# Sequence variants of a minibinder against a NIPSNAP domain protein

The target was a NIPSNAP domain-containing protein from Chloroflexota.

Target sequence: MVGQLRIYTINNGMMENWLKLFNEVLIYKVLESGMEIQSAWVNEEKTKFIHIRTFNNKEEIEEIEAKFYGTDWWKENVDFIRSHHAHREIILIEPVMPS

Starting binder sequence: MSEALRRVLEKMRGNGGLQRLILAHVRFFKGNLRYQLTNYGITEKELEKAIEIFLRSFLLKAKRRGWKVDVPDEELMEVFKEADREVREELRRQ

In silico complex, binder last:
């Protein structure tokens, strides 16, 4: 198992709109693509949106992302989606707890 | 725990990974539904679509992990339908 820790800095005044878009639209698109979201959070100041995507391995990341980001839906909507973000940080992570 | 979920977990005995996968989908479904009901509302048609998407997501991820799901789709769908009822009941008590 590998993961992506994704940290988005949300533009001032846009967190409510971002969370609505995420919960009503993006969650379903992510689920349809085969991505897993382990958890999704906001910080106390409501300036950062934090979520973890999980995958079987690094090769699955490449396969799923090529498919998802290649869709007509993503291409038509990426500018609107990213207009909510001042910054995106993505960190490849792995579990360290025994299972 | 709902009756449908309990029966499905019993049928998945011997694959703890598959059990964890359905539990994760149920928790995510309930969290998303609670958040939408509390903040926006959700129509019947939107709910039916969400249940189908969560079911298909579970099946897709199980398949990608090489796990065979020997539970009928309708039984899995009932898990999410009962989860919806549980969330709505919890919200009515608040």
């Amino acid at each position: 198992m590998v993961g992506q820790l994704r940290i988005y800095t949300i533009n001032n005044g846009m967190m409510e709109n971002w969370l609505k878009l995420f919960n009503e639209v993006l969650i379903y698109k992510v689920l349809e693509s085969g991505m897993e979201i382990q958890s999704a959070w906001v910080n106390e100041e409501k300036t950062k949106f934090i979520h973890i995507r999980t995958f079987n391995n690094k090769e699955e990341i490449e396969e799923i992302e090529a498919k998802f980001y290649g869709t007509d839906w993503w291409k038509e909507n990426v500018d609107f989606i990213r207009s909510h973000h001042a910054h995106r940080e993505i960190i490849l992570i792995e579990p360290v707890m025994p299972s | 725990m709902s009756e449908a979920l309990r029966r499905v977990l019993e049928k998945m005995r011997g694959n703890g990974g598959l059990q964890r996968l359905i539990l994760a989908h149920v928790r995510f479904f309930k969290g998303n539904l609670r958040y939408q009901l509390t903040n926006y509302g959700i129509t019947e048609k939107e709910l039916e679509k969400a249940i189908e998407i969560f079911l298909r997501s579970f099946l897709l991820k199980a398949k990608r992990r090489g796990w065979k799901v020997d539970v009928p789709d309708e039984e899995l769908m009932e898990v999410f339908k009962e989860a919806d009822r549980e969330v709505r009941e919890e919200l009515r008590r608040q």

All structures and mutation effects were inferred from computer predictions, not measured.

## 1. R64Y

R64Y, in binder helix 3, gave a poorer predicted binder than the starting design, which served as the first template. The arginine had formed a salt bridge with target E60 and rested against target I64. Tyrosine lacks the positive charge, a plausible cause of the loss, although the variant could not be placed reliably on the target.

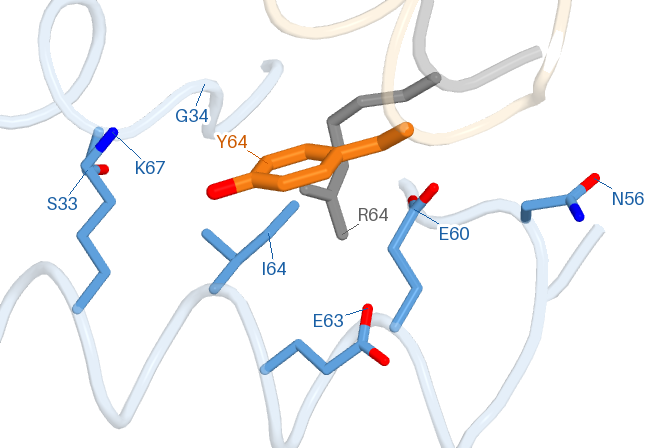
R64Y near target E60, E63 and I64, with the old side chain in gray, the new one in orange and target residues in blue. Throughout, dashed lines are the polar contacts of just the one model drawn; the text counts only contacts that most of the models share.

## 2. I53A

I53A, also in helix 3, caused a large predicted loss. The isoleucine had packed against target Y28 and L31. No dependable binding mode emerged for the variant, but alanine was probably too short to cover these largely nonpolar side chains.

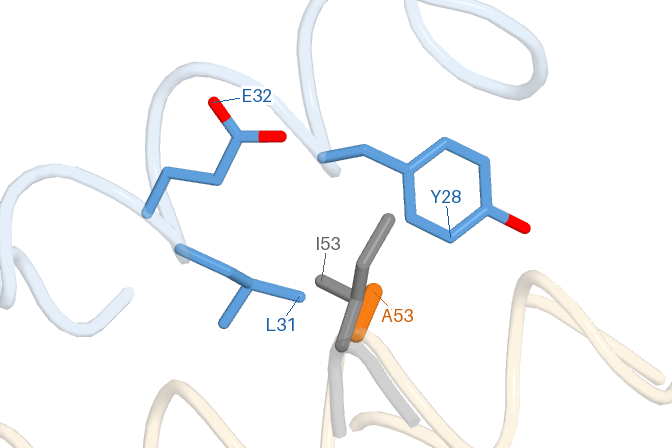
I53A beside target Y28, L31 and E32.

## 3. S57I

One helical turn farther along, S57I was strongly disfavored by the calculation. The serine had sat against target L31. A hydrophobic residue can suit a leucine neighbor, but only if it fits, and the branched isoleucine may have been too bulky. The modelled complex was too uncertain to confirm this.

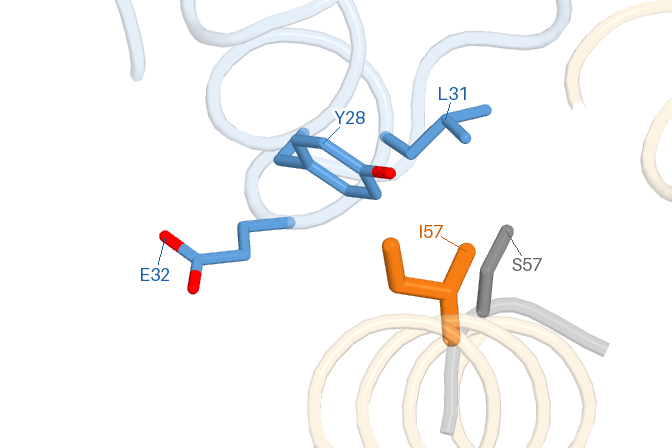
S57I with target Y28, L31 and E32.

## 4. N32V

Predicted binding was sharply reduced by N32V in helix 2. The asparagine had hydrogen-bonded to the backbone and side chain of target N23, and to target Y28. Valine's side chain can form no such bonds, which may explain why the variant found no convincing position on the target.

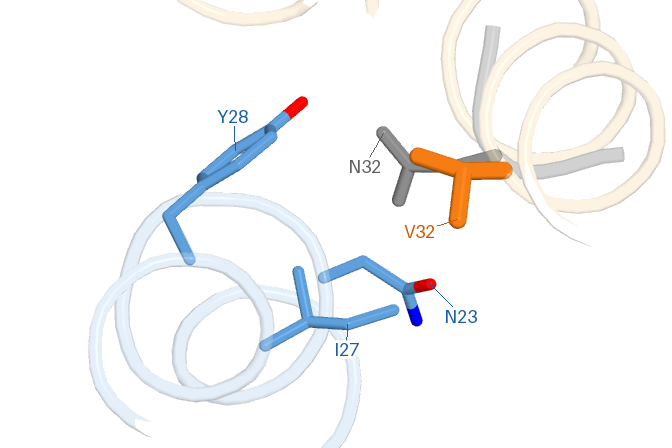
N32V next to target N23, I27 and Y28.

## 5. N32M

N32M was a predicted loss too, though a smaller one. Methionine is more flexible than valine and generally suits a helix better, but it could not replace the amide that had bonded to target N23 and Y28. Its own contacts remained uncertain.

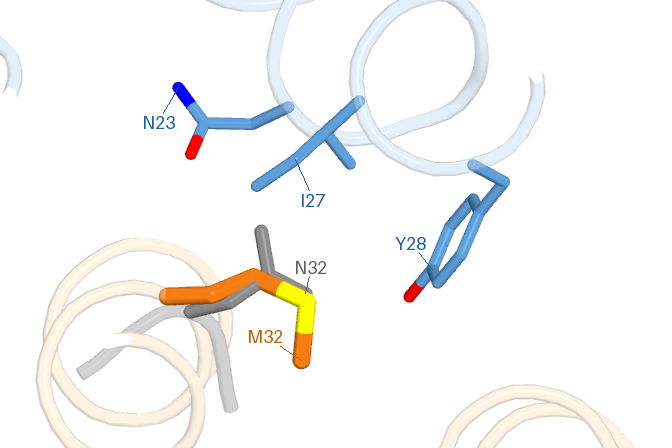
N32M amid target N23, I27 and Y28.

## 6. Y35S

The helix 2 mutation Y35S produced a much poorer predicted binder. The tyrosine had lain against target N23, and serine offers far less surface for packing. That explanation was only an inference, since the variant yielded no trustworthy complex.

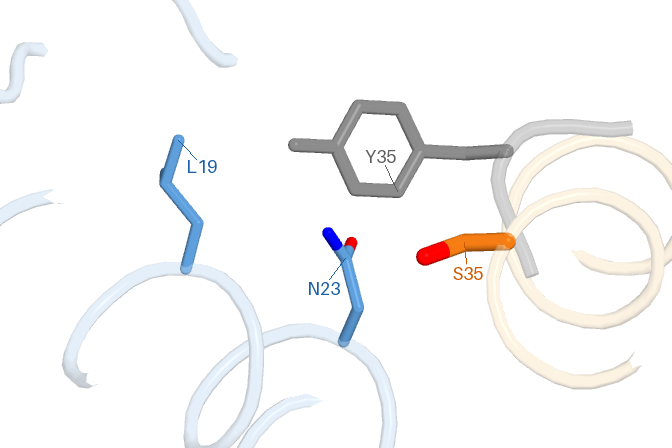
Y35S near target L19 and N23.

## 7. Y40Q+I53R+K61Y+R65S

Y40Q+I53R+K61Y+R65S, spanning helices 2 and 3, was expected to reduce affinity greatly, so the starting design remained the template. Binder Y40 had contacted target K20 and E24, and binder I53 had covered target Y28 and L31. Binder K61 had lain along target G34, M35 and E36, while binder R65 had made a salt bridge with target E36 and a hydrogen bond to target N56.

The variant put a charge at a nonpolar contact and removed two positive charges near an acidic residue. Either could have hurt, but with four simultaneous mutations and no reliable structure, none could be singled out.

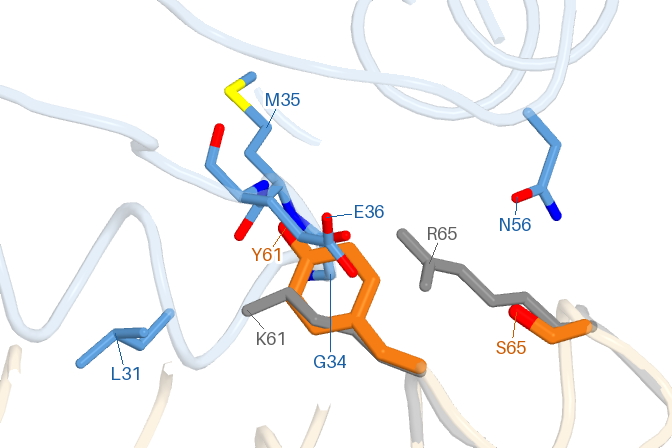
K61Y+R65S, with the variant laid onto the earlier design's pose, near target G34, M35, E36 and N56.

## 8. F28L

F28L in helix 2 brought a large predicted gain, and this variant became the template. Leucine packed against the same hydrophobic patch as phenylalanine, formed by target I27, L31 and I37. Elsewhere, binder Y35 gained contact with target L19, while binder I53 and K61 lost their packing against target L31 and G34, respectively.

Because position 28 kept its partners, its contacts did not account for the size of the gain. The smaller, more adaptable leucine may have let the helix settle more comfortably than a rigid ring did.

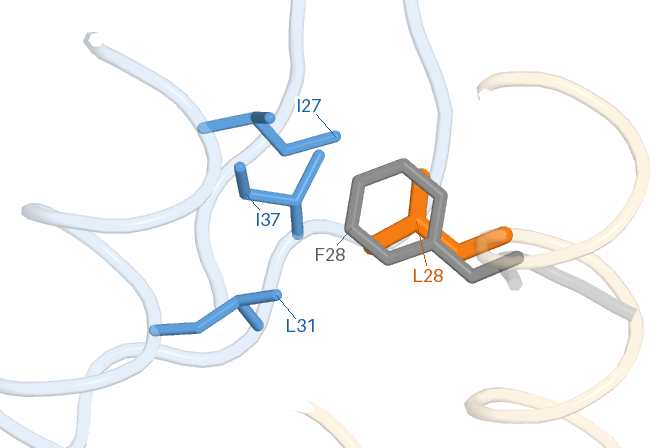
F28L facing target I27, L31 and I37.

## 9. R64A

On the new template, R64A reduced predicted binding. The arginine had packed against target E60 and I64 and formed salt bridges with target E60 and E63. Alanine only grazed target N56 and E60, and binder Q36 lost its packing against target N23. Together with R64Y, this suggested that this acidic part of the target preferred a long, positively charged partner.

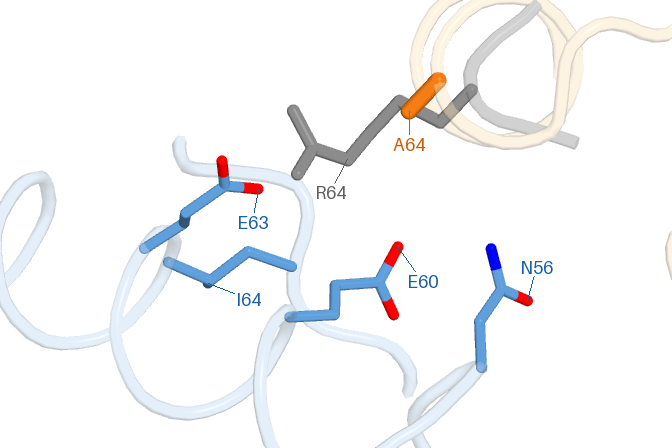
R64A beside target N56, E60, E63 and I64.

## 10. A24R

The calculation favored A24R in helix 2, and the mutation was carried forward. Alanine had scarcely reached target E36. Arginine packed against that glutamate, formed a salt bridge with it and hydrogen-bonded to the backbone of target S99. Binder Q36 also gained packing against target E24, as did binder K61 against target G34. The likely benefit came from extending a complementary charge across a gap that the short side chain had left open.

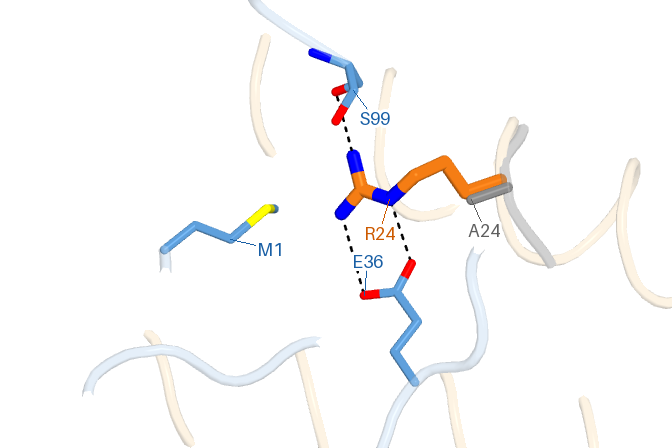
A24R with target M1, E36 and S99.

## 11. R24K

R24K gave a poorer predicted binder, so arginine stayed. Lysine kept the positive charge but made only marginal contact with target E36, losing both the salt bridge and the bond to the backbone of target S99. Charge alone was apparently insufficient: arginine reaches farther, and its guanidinium group can donate hydrogen bonds in several directions.

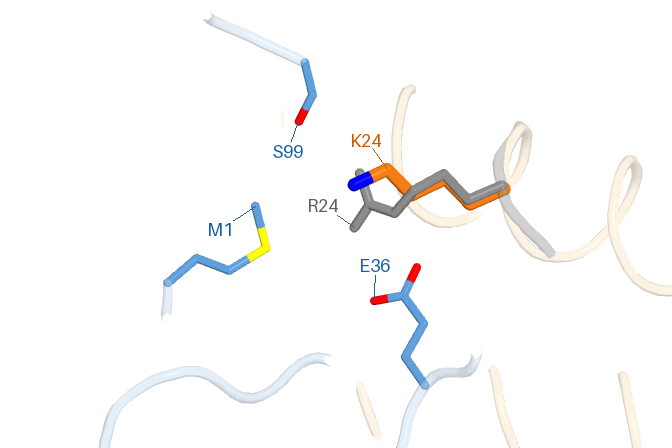
R24K near target M1, E36 and S99.

## 12. Y40S

Predicted binding was essentially unchanged by Y40S in helix 2, and the template kept its tyrosine. That residue had packed against target K20 and E24 and bonded to the K20 backbone, whereas serine hydrogen-bonded to both side chains.

Other contacts shifted too. Binder Y35 took over the packing and backbone bond at target K20, and binder R20 met target S99. Binder N32 and Q36 each lost hydrogen bonding to target N23, and Q36 no longer packed against target E24. These gains and losses seemed to cancel.

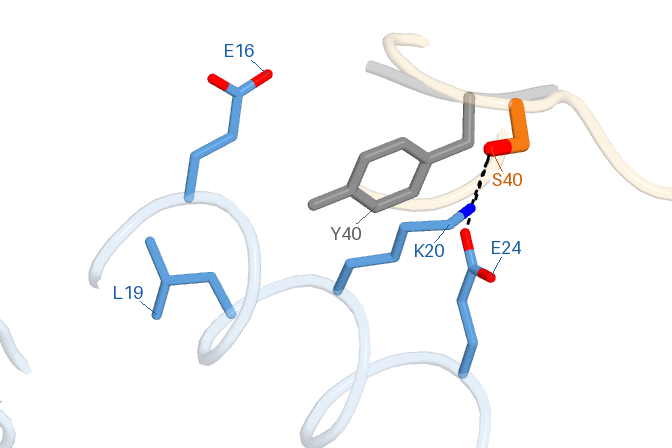
Y40S alongside target E16, L19, K20 and E24.

## 13. Q36R

Q36R in helix 2 was expected to enhance affinity and entered the template. Like glutamine, arginine packed against target E24 and hydrogen-bonded to target Y28, but it gave up the contacts with target N23. A positive charge beside target E24 was a plausible source of the gain.

Binder R20 and N32 gained packing against target S99 and Y28, respectively. In exchange, binder Y40 lost its backbone bond to target K20 and its packing against target E24, and binder K61 stopped packing against target G34.

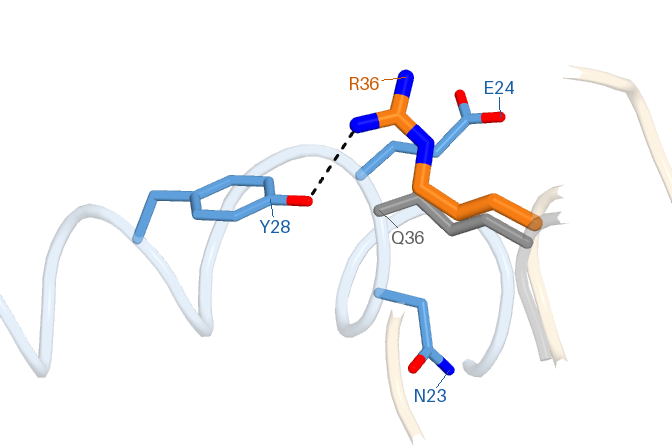
Q36R next to target N23, E24 and Y28.

## 14. R20S+L28V+K61N+R65S

R20S+L28V+K61N+R65S improved predicted binding and became the template. All four side chains were smaller than those they replaced. In helix 2, S20 gave up the arginine's contacts with target S99, and V28 only brushed target I27 and I37, where leucine had packed against both and against target L31. In helix 3, N61 kept a hydrogen bond to the backbone of target G34 but lost the lysine's salt bridge with target E60. Binder S65 hydrogen-bonded to target N56, against which arginine had packed.

Elsewhere, binder R27 gained a bond to the backbone of target Q38, and binder Y40 recovered its lost contacts with target K20 and E24. Binder Y35 left target L19, and binder R64 lost a hydrogen bond to target N56 and its salt bridge with target E63. The smaller residues may have allowed the helices to sit differently, but no single mutation could be credited. R65S had also been part of variant 7, a reminder that a group's outcome says little about each member.

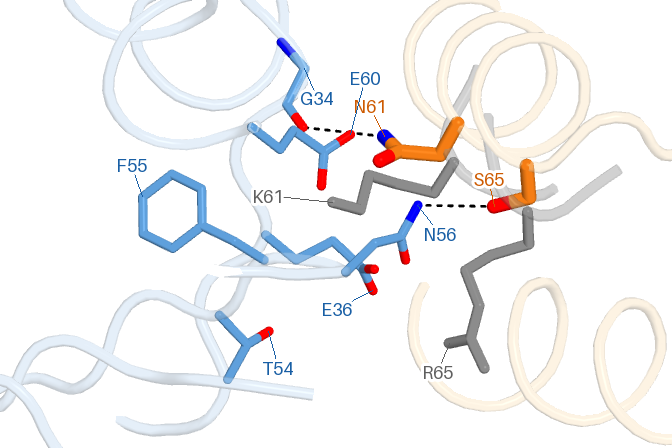
K61N+R65S near target G34, E36, N56 and E60.

## 15. L21F

A large predicted loss followed L21F in helix 2, and the template was retained. Leucine had made only slight contact with target E36. Phenylalanine was similarly peripheral, skimming target E36 and N56, while binder N61 gained packing against target E36. These contacts did not explain the result.

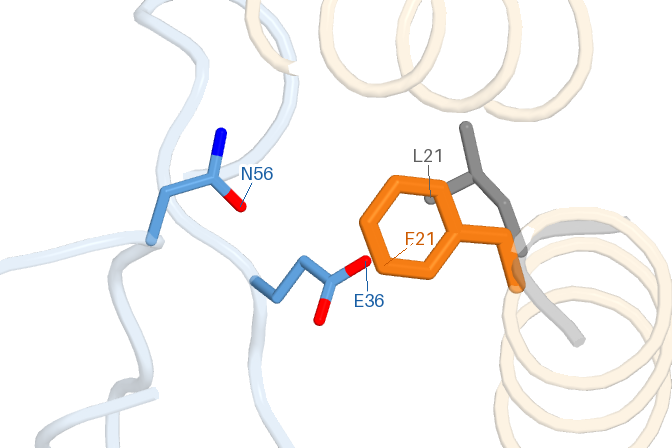
L21F beside target E36 and N56.

## 16. Y35I

Y35I was about neutral in the calculation and was not carried forward. Isoleucine packed against target N23 as tyrosine had, and binder Y40 gained contact with the same residue. Set beside the large loss from Y35S on an earlier template, this suggested that position 35 needed nonpolar bulk more than an aromatic ring or a hydroxyl.

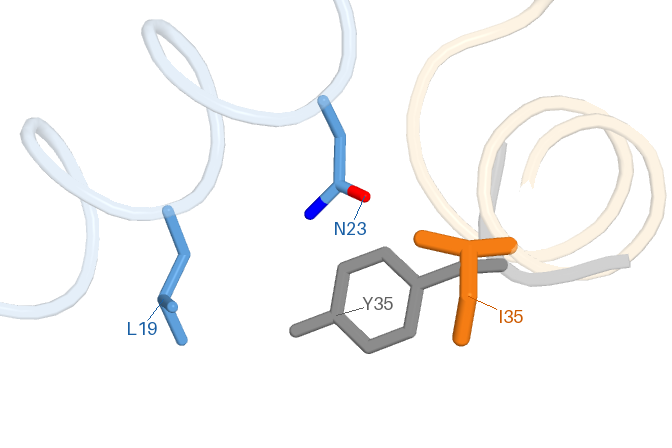
Y35I with target L19 and N23.

## 17. N32L

N32L was disfavored by the calculation, leaving the template as it was. Leucine packed against target N23 and Y28 but lost the asparagine's hydrogen bonds to both, along with its contact with target I27. Binder R36 also lost its contacts with target E24 and Y28, and binder Y40 its bond to the backbone of target K20. Leucine resembles asparagine in shape, so the missing polar amide was the likeliest cause, as it had been with valine and methionine.

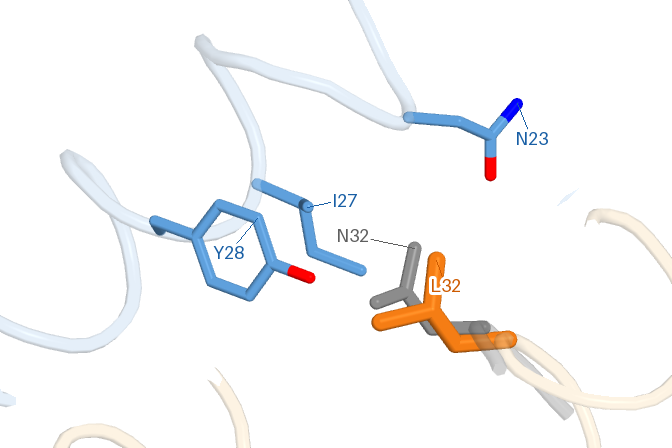
N32L among target N23, I27 and Y28.

## The final design

Variant 14 was the best design overall and a far better predicted binder than the start. It carried R20S+A24R+F28V+Q36R+K61N+R65S, with position 28 having passed through leucine.

Final sequence: MSEALRRVLEKMRGNGGLQSLILRHVRVFKGNLRYRLTNYGITEKELEKAIEIFLRSFLLNAKRSGWKVDVPDEELMEVFKEADREVREELRRQ

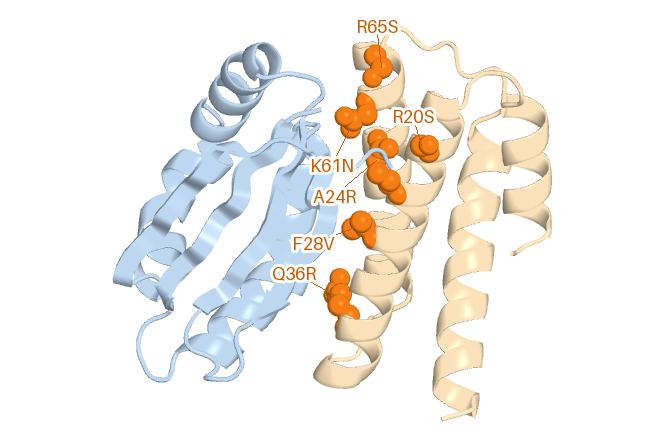
The whole final complex, with the target in pale blue, the binder in pale orange and the side chains that differ from the start as orange spheres.

## What the predictions favored

Binder helices 2 and 3 carried the confidently modelled final interface. On helix 2, the predictions favored asparagine at position 32, hydrogen-bonded to target N23 and Y28, and a bulky side chain, tyrosine or isoleucine, at position 35. Position 28 did better with leucine than phenylalanine against the target's hydrophobic patch, while valine was tested only in combination. Position 40 accepted either tyrosine or serine.

Arginine was favored at binder positions 24, 36 and 64, facing target E36, E24 and E60, respectively, with salt bridges at the first two in the final model. On helix 3, binder A50, I53, F54 and S57 together covered target Y28 and L31, with hydrophobic bulk preferred at 53 and the small serine at 57. Binder R27, N61 and S65 added hydrogen bonds, although their individual value was not isolated.

The predictions argued against hydrophobic replacements for binder N32, very small residues at 35 or 53, isoleucine at 57, phenylalanine at 21 or 28, lysine at 24 and removal of the charge at 64.